# Nanobody mutations against Rhodocytophaga shikimate kinase

A methionine lies among leucines on a helix of Rhodocytophaga shikimate kinase, with a lysine and an arginine one turn further along. This helix, together with neighbouring helices and loops, formed the site examined here with a nanobody binder.

Target sequence: MRIYLVGMPGSGKSTMGKALARLLQYTFIDLDDRIISQEGMSIAQIFEQKGENYFREAEKQALQATFEEQNILVATGGGTPCFFDNMEQINAQGTSIFLNIPLKQIAGRLSPEKNKKIIRPLFDGKSEEQIKESLQLMWEKRFPFYKQAHLHITSPQTKPEKVMEMLLKTNY

Starting nanobody: QVQLVESGGGLVQPGGRLRLSCAASGFTSYIEMSQWYRQSPGTERELVAAIFSFDGGTDYGDSVKGRFTISRDNAKTTVYLEMNSLKPEDTATYYCSAIAGAGFYWGRGTQVTVSS

Co-folded model of the target and the binder:
């Protein structure tokens, strides 16, 4: 079986993906890590040196390569489902899970106060509200693609064991 | 180091035009979305414009719609804000922001002053 996680940045695709892959005894794949390994440079360097169109083609090719693998769990990039026919191919070749975590929760995870790497931004004590506004805009653009997933997870408290139960019920 | 550096601010007359730039550097992750915010003293920071990497789509705050245009270069390393028909109400510090990987990033801001 092939399982694909889709959702907003900060929705927990990697964390949930690793836990779920361990429970299923599947190989965990971070799609961005595969692209980085294949290209020999970071995603940002790919954009800088080769541009977005090149990255999106590399992303499509990396995704398509997973369709030749079995017993894998793939964490996709936030934009992966939104380009080409990628979401249709994901749904045709595997089982998709949308981590539809409330935007307030995602904003908390992305907050400069909780993300120590962002200590230079102008502080005003309202960073989470501004992050949530930005996430809302992005979500509205991406939701038509994410909503096509076979399974939807809406609670940030959903345990990997529960997700595994949902997957096994869906596939019998 | 991840940095967003704004430039292009300044003093301009009502009805004037400015172009702001936001240079991104040190990012190792894909920039999912870039934005411009603005803030006047004593007010909350408000969204001005956003550009989405997945389709190049844009969104604007109601007060700037039709006057401001957000754009980016093909490498997504620089984001622009073209500001036309500037009004005294557009006087603010303008901040660039980005969502990339699991983080939300802000620049230091550039001042735009529209004075008759």
């Amino acid at each position: 079986m092939r399982i694909y996680l889709v959702g907003m940045p900060g929705s927990g695709k990697s964390t949930m993906g690793k836990a779920l892959a361990r429970l299923l005894q599947y190989t965990f794949i971070d799609l961005d890590d595969r692209i980085i390994s294949q290209e020999g440079m970071s995603i940002a360097q790919i954009f800088e040196q080769k541009g977005e169109n090149y990255f999106r083609e590399a992303e499509k090719q990396a995704l398509q390569a997973t369709f030749e693998e079995q017993n894998i769990l793939v964490a996709t990039g936030g934009g992966t489902p939104c380009f080409f026919d990628n979401m249709e191919q994901i749904n045709a070749q595997g089982t998709s899970i949308f981590l539809n975590i409330p935007l307030k929760q995602i904003a908390g995870r992305l907050s400069p106060e909780k993300n120590k790497k962002i200590i230079r931004p102008l502080f005003d004590g309202k960073s989470e509200e501004q992050i949530k506004e930005s996430l809302q805009l992005m979500w509205e653009k991406r939701f038509p693609f994410y909503k096509q997933a076979h399974l939807h997870i809406t609670s940030p408290q959903t345990k990997p064991e529960k997700v595994m139960e949902m997957l096994l019920k869906t596939n019998y | 180091q991840v940095q967003l550096v704004e430039s292009g601010g300044g003093l301009v007359q009502p009805g004037g035009r400015l172009r702001l730039s936001c240079a991104a550097s040190g990012f190792t992750s894909y920039i999912e979305m870039s934005q411009w915010y603005r803030q006047s003293p004593g007010t909350e920071r408000e969204l001005v414009a956003a550009i989405f990497s997945f389709d190049g789509g844009t969104d604007y705050g109601d007060s700037v719609k039709g006057r401001f245009t957000i754009s980016r270069d093909n490498a997504k390393t620089t984001v622009y804000l073209e500001m036309n028909s500037l009004k005294p109400e557009d006087t603010a510090t303008y901040y660039c922001s980005a969502i990339a990987g699991a983080g939300f990033y802000w620049g230091r801001g550039t001042q735009v002053t529209v004075s008759s």

All structures and effects on binding came from prediction and are presumably reasonable estimates, but none was measured. Numbering is sequential along each chain. Each step mutated the baseline, meaning the best design so far. Mutated residues belong to the binder, and their contact partners to the target.

## Step 1: Tyr30→Pro and Glu32→Gln

Both mutations fell in CDR1 of the starting design, which had no reliable docked position and thus no assignable contacts. Scoring against the target placed the double mutant below the baseline in predicted binding. Its placement was also uncertain, leaving no structural explanation.

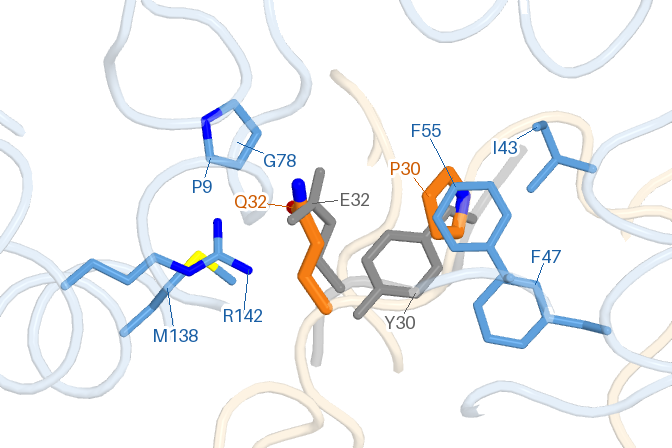
Tyr30→Pro and Glu32→Gln near target Ile43, Phe47 and Arg142, with old side chains in gray, new ones in orange and target residues in blue. Each close-up shows one of several predicted models, with close polar atoms joined by dashes; the text follows the consensus of the predictions, so the two can differ.

## Step 2: Asp55→Pro

Asp55, in CDR2, likewise had no assignable partner. Carrying proline there, the binder was predicted to bind better and became the baseline. It now adopted a defined pose, with Pro55 against target Phe83. Proline may have stiffened the loop while suiting an aromatic neighbour better than a carboxylate did.

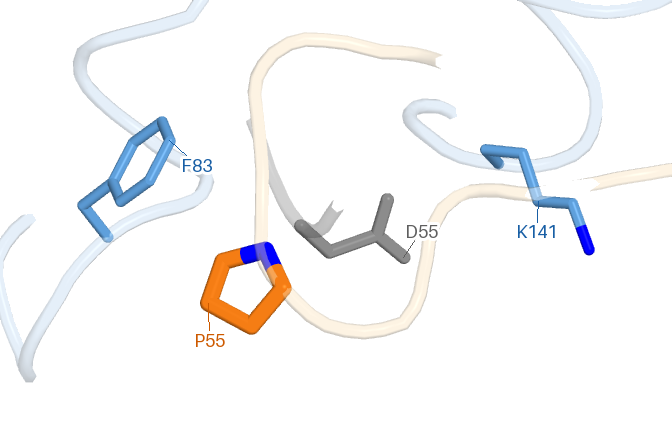
Asp55→Pro with target Phe83 and Lys141.

## Step 3: Met33→Leu and Pro55→Asp

Met33, in CDR1, rested on target Ser134, Leu137 and Met138, and Pro55 on Phe83. Adding the two mutations was expected to make binding much weaker. The defined pose disappeared. Restoring Asp55 might alone account for this, so the effect of Leu33 remained unknown.

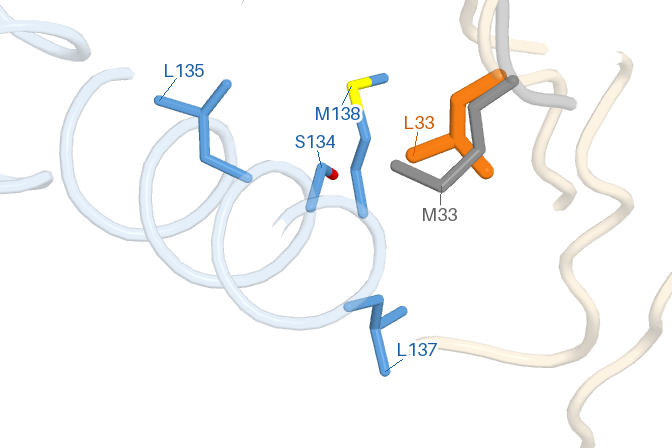
Met33→Leu with target Ser134, Leu137 and Met138.

## Step 4: Gly103→Arg

Gly103, in CDR3, grazed target Leu110. The arginine mutant was classified as affinity-neutral in prediction and was not retained. Arg103 only brushed Leu110 and Asn115, probably too lightly to matter, while binder Thr28 gained a backbone hydrogen bond to target Ala44.

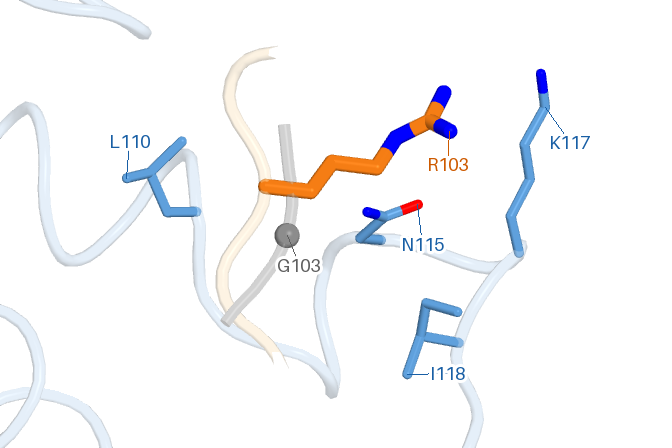
Gly103→Arg with target Leu110, Asn115 and Lys117.

## Step 5: Glu32→Pro and Tyr105→Arg

Glu32 lay against target Pro9 and formed a salt bridge with Arg142, whereas Tyr105, in CDR3, skimmed Ile118. With both replaced, the model indicated a much poorer binder than the baseline. No reliable pose remained. Loss of the salt bridge was a plausible cause, although backbone strain from proline or the added positive charge could have contributed.

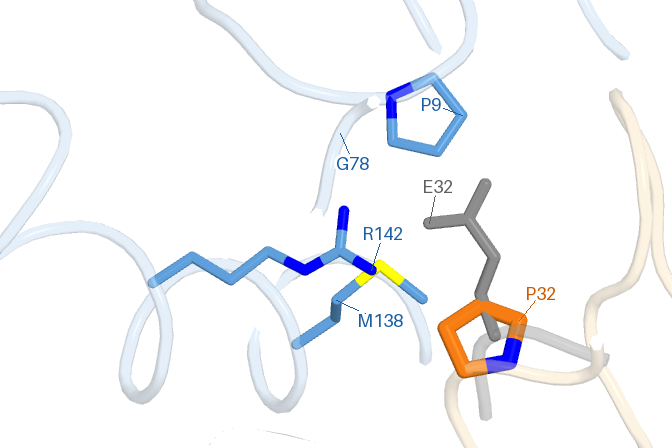
Glu32→Pro with target Pro9 and Arg142.

## Step 6: Glu32→Ile

The same glutamate, with its contacts to target Pro9 and Arg142, was now replaced alone. The isoleucine variant looked like a far worse binder in the prediction. It too could not be placed reliably. Isoleucine offers nonpolar surface but cannot pair with arginine, which suggested that the negative charge mattered, as every replacement tried here removed it.

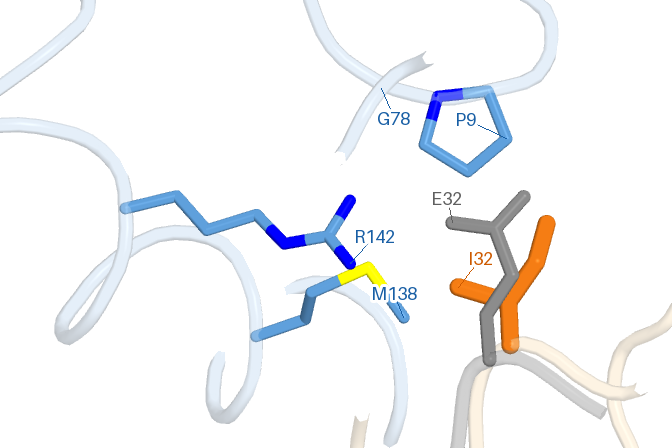
Glu32→Ile with target Pro9, Met138 and Arg142.

## Step 7: Phe27→Tyr

Phe27, in CDR1, made marginal contact with target Ala44. Predicted binding placed the tyrosine variant level with the baseline, which was kept. Tyr27 settled against Ala44, binder Lys76 formed a salt bridge with target Glu52, and binder Pro55 shifted from target Phe83 to Lys141. These rearrangements apparently brought no net benefit.

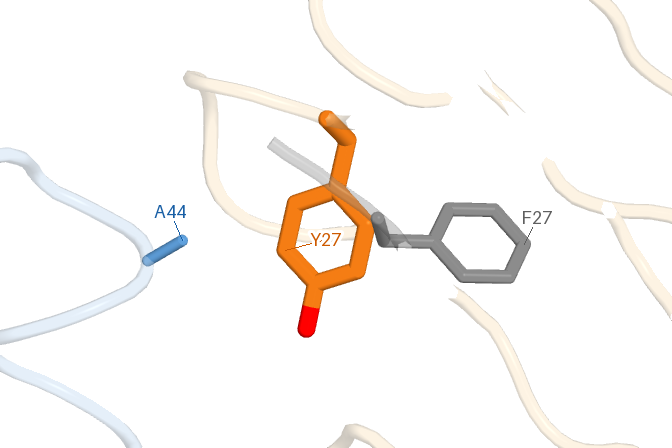
Phe27→Tyr with target Ala44.

## Step 8: Tyr105→Phe

Tyr105 touched target Ile118 only lightly. Carrying phenylalanine instead, the binder was expected to bind like the baseline, which again stood. Phe105 leaned on Lys117, and binder Pro55 and Lys76 rearranged as in step 7. The tyrosine hydroxyl therefore seemed dispensable.

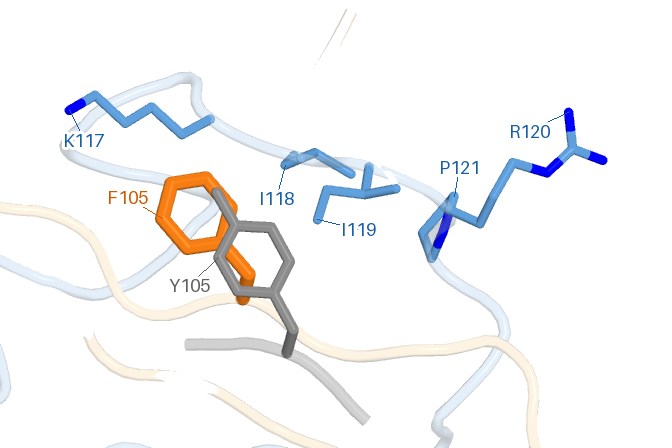
Tyr105→Phe with target Lys117 and Ile118.

## Step 9: Gln35→Arg and Ala102→Phe

Gln35, in CDR1, lay against target Ser134 and hydrogen-bonded to it. Ala102, in CDR3, grazed Leu110 and Asn115. Introducing both mutations was predicted to weaken binding greatly. The binder lost its defined placement. Either larger side chain might have crowded the interface, and their effects could not be separated.

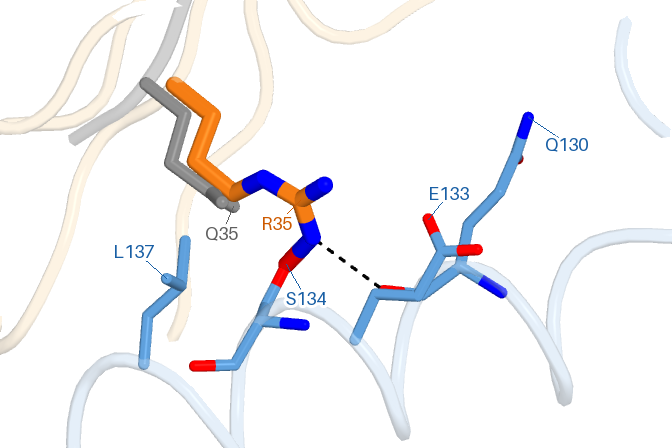
Gln35→Arg with target Glu133, Ser134 and Leu137.

## Step 10: Ile99→Tyr

Ile99, in CDR3, contacted target Met138. The tyrosine mutant was classed as having unchanged predicted affinity and was set aside. Tyr99 reached Pro9, Leu135 and Met138 and hydrogen-bonded to the Pro9 backbone. The cost of burying a hydroxyl among nonpolar residues may have offset the broader contact.

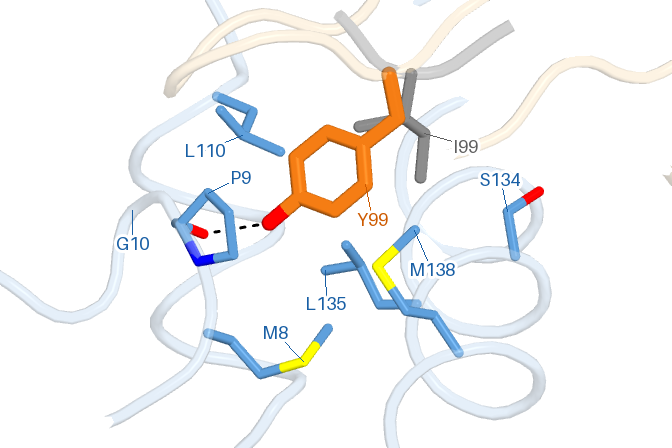
Ile99→Tyr with target Pro9, Leu135 and Met138.

## Step 11: Ile99→Phe and Phe104→Leu

Ile99 rested on target Met138, and its CDR3 neighbour Phe104 on Ile131 and Ser134. The double mutant was modelled as likely a better binder and became the baseline. Phe99 spanned Pro9, Leu135 and Met138, while Leu104 met Gln130 and Ile131.

The binder's framework also gained contacts, including a salt bridge from Arg45 to target Glu133 and a hydrogen bond from Trp106 to target Gln130, although binder Tyr37 lost its bond to target Ser134. A nonpolar ring at 99 and a smaller residue at 104 may have improved the fit, but neither could be credited alone.

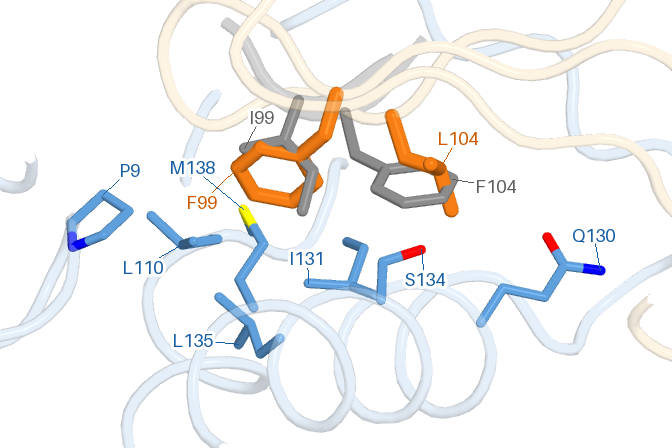
Ile99→Phe and Phe104→Leu with target Pro9, Gln130, Ile131, Leu135 and Met138.

## Step 12: Gly103→Arg

In this baseline, Gly103 had no consistent contact with the target. The arginine variant looked like a better binder in the model and was carried forward. Arg103 merely brushed target Lys117, which did not explain the gain. The contrast with step 4 suggested a dependence on the surrounding CDR3 sequence.

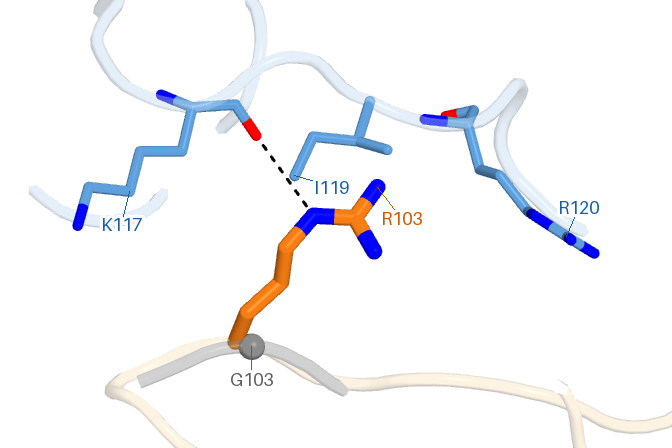
Gly103→Arg with target Lys117, Ile119 and Arg120.

## Step 13: Phe52→Leu

Phe52, in CDR2, covered target Leu137, Met138 and Lys141. Scoring put the leucine variant below the baseline in predicted binding. Leu52 kept Met138 and Lys141 but no longer reached Leu137, and binder Asp59 lost its salt bridge to target Lys141. The broader ring probably covered this helix face better.

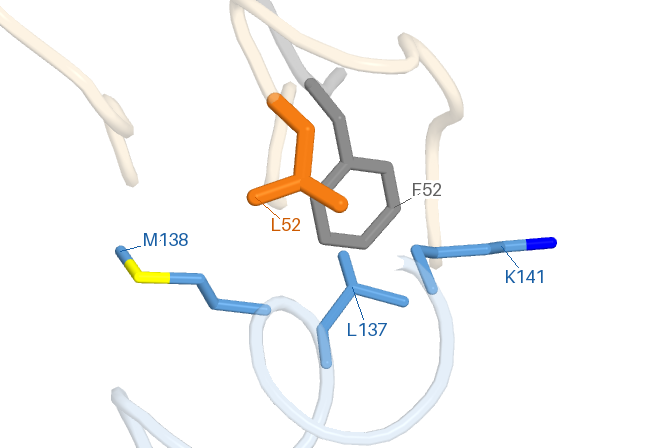
Phe52→Leu with target Leu137, Met138 and Lys141.

## Step 14: Pro55→Ala and Arg103→His

Pro55 now sat against target Lys141 and Phe145, and Arg103 skimmed Lys117. Carrying both replacements, the binder was predicted to bind worse. Ala55 only grazed Phe83, whereas His103 hydrogen-bonded to Asn115 and contacted Ile118. Binder Phe54 left target Gly78 and Gly79, and the binder's Asp59 salt bridge was lost. CDR2 may have loosened without proline, although either mutation could have been responsible.

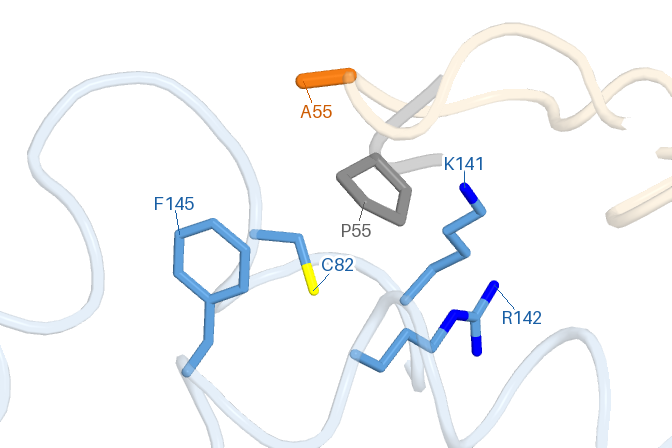
Pro55→Ala with target Lys141 and Phe145.

## Step 15: Phe99→Leu and Leu104→Phe

Phe99 contacted target Pro9, Leu135 and Met138, and Leu104 contacted Gln130 and Ile131. Exchanging the two side chains was expected to make binding far weaker. Leu99 lost Leu135, while Phe104 spread over Leu110, Ile131, Ser134 and Leu135. Binder Phe54 again left the target's glycine pair. Moving the ring may have shifted the whole binder, so wider contact at one position did not compensate.

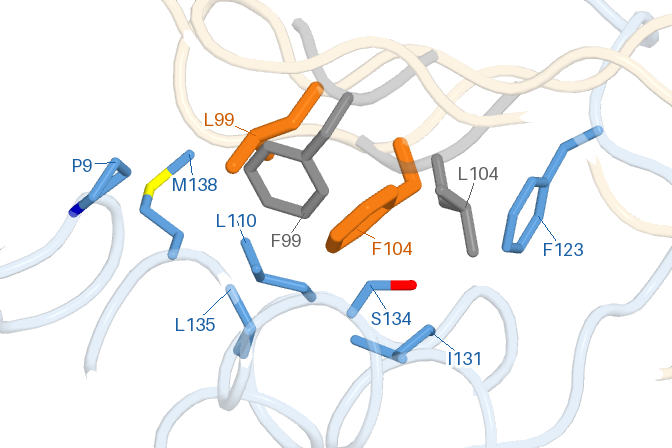
Phe99→Leu and Leu104→Phe with target Pro9, Ile131, Leu135 and Met138.

## Step 16: Leu104→Pro

Leu104, lying against target Gln130 and Ile131, was next changed alone. The proline mutant was classified as strongly affinity-reducing in prediction. Pro104 retained only Ile131. Its shorter reach and constrained backbone probably suited this part of CDR3 poorly.

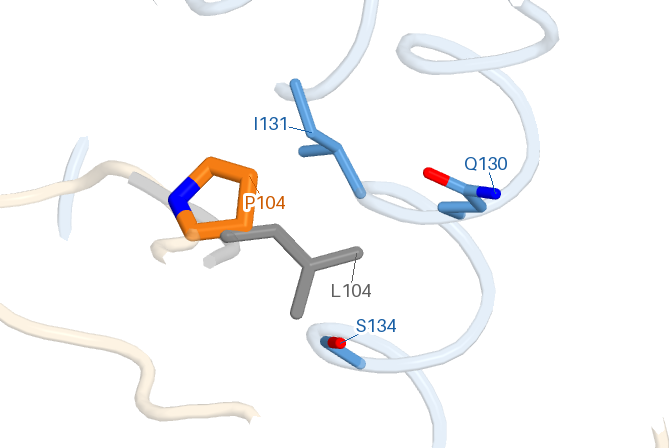
Leu104→Pro with target Gln130 and Ile131.

## Step 17: Ala102→Trp

Ala102 now rested on target Leu110. With tryptophan there, the model pointed to a much poorer binder. Trp102 added contact with Pro9, but binder Phe54 lost target Gly78 and Gly79, and binder Pro55 moved from target Lys141 to Phe83. The bulky ring may have pushed the binder out of position, consistent with the phenylalanine-containing variant of step 9.

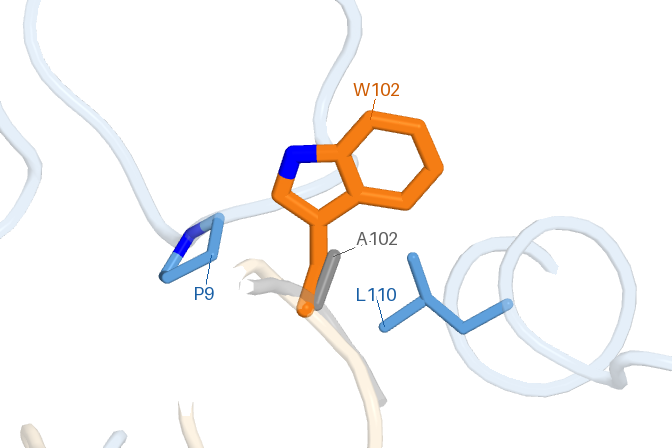
Ala102→Trp with target Pro9 and Leu110.

## Step 18: Ala50→Ser

Ala50, in CDR2, lightly touched target Leu137. The serine variant looked far worse in predicted binding. Ser50 kept that faint contact, but binder Met33 lost target Leu137 and binder Phe54 lost the glycine pair. A hydroxyl may have disturbed the nonpolar packing, though the local contacts did not explain so large an effect.

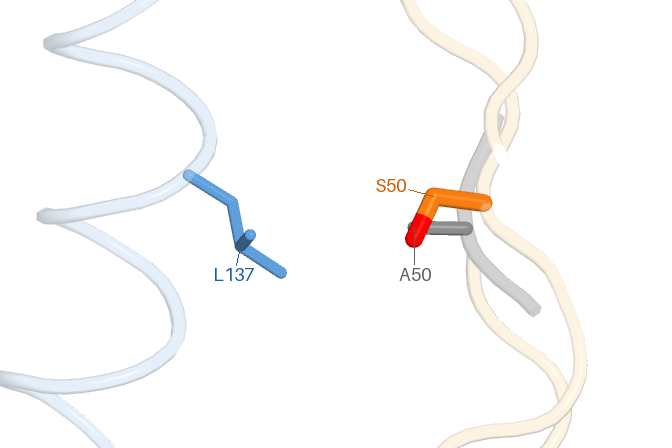
Ala50→Ser with target Leu137.

## The resulting design

The best design came from step 12 and carried Asp55→Pro, Ile99→Phe, Gly103→Arg and Phe104→Leu. It was predicted to bind far better than the start, with moderate confidence in the modelled interface.

Final nanobody: QVQLVESGGGLVQPGGRLRLSCAASGFTSYIEMSQWYRQSPGTERELVAAIFSFPGGTDYGDSVKGRFTISRDNAKTTVYLEMNSLKPEDTATYYCSAFAGARLYWGRGTQVTVSS

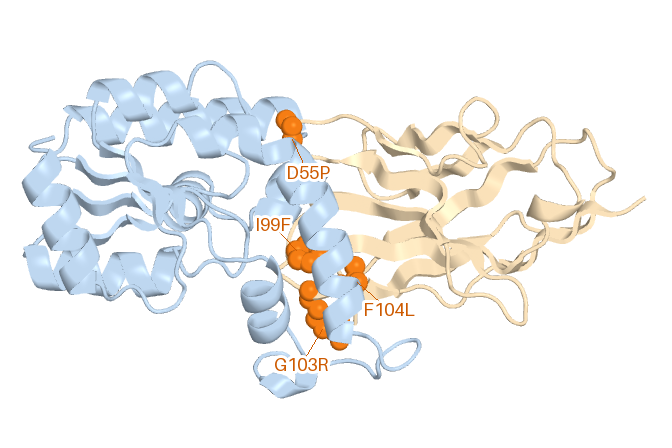
The final complex, with the target in pale blue, the binder in pale orange and side chains differing from the start as orange spheres.

## What the predictions favored

The predictions favored nonpolar coverage of the target helix around Met138 by binder Met33, Phe52 and Phe99, with Leu104 beside target Ile131. Binder Pro55 lay against target Lys141 and Phe145, while binder Phe54 reached target Gly78, Gly79 and Phe83. Its glycine contacts disappeared in several variants with weaker predicted binding.

Acidic binder residues complemented the helix's positive charges, with Glu32 pairing with target Arg142 and Asp59 with target Lys141. Binder Gln35 and Trp106 supplied hydrogen bonds to target Ser134 and Gln130. Arginine at binder position 103 was favored only alongside Phe99 and Leu104.

On the binder, the predictions argued against removing the charge at 32, shrinking the ring at 52, or placing serine at 50, aspartate at 55, a large aromatic at 102 or proline at 104. Added contacts were not favored when they came at the expense of the existing fit.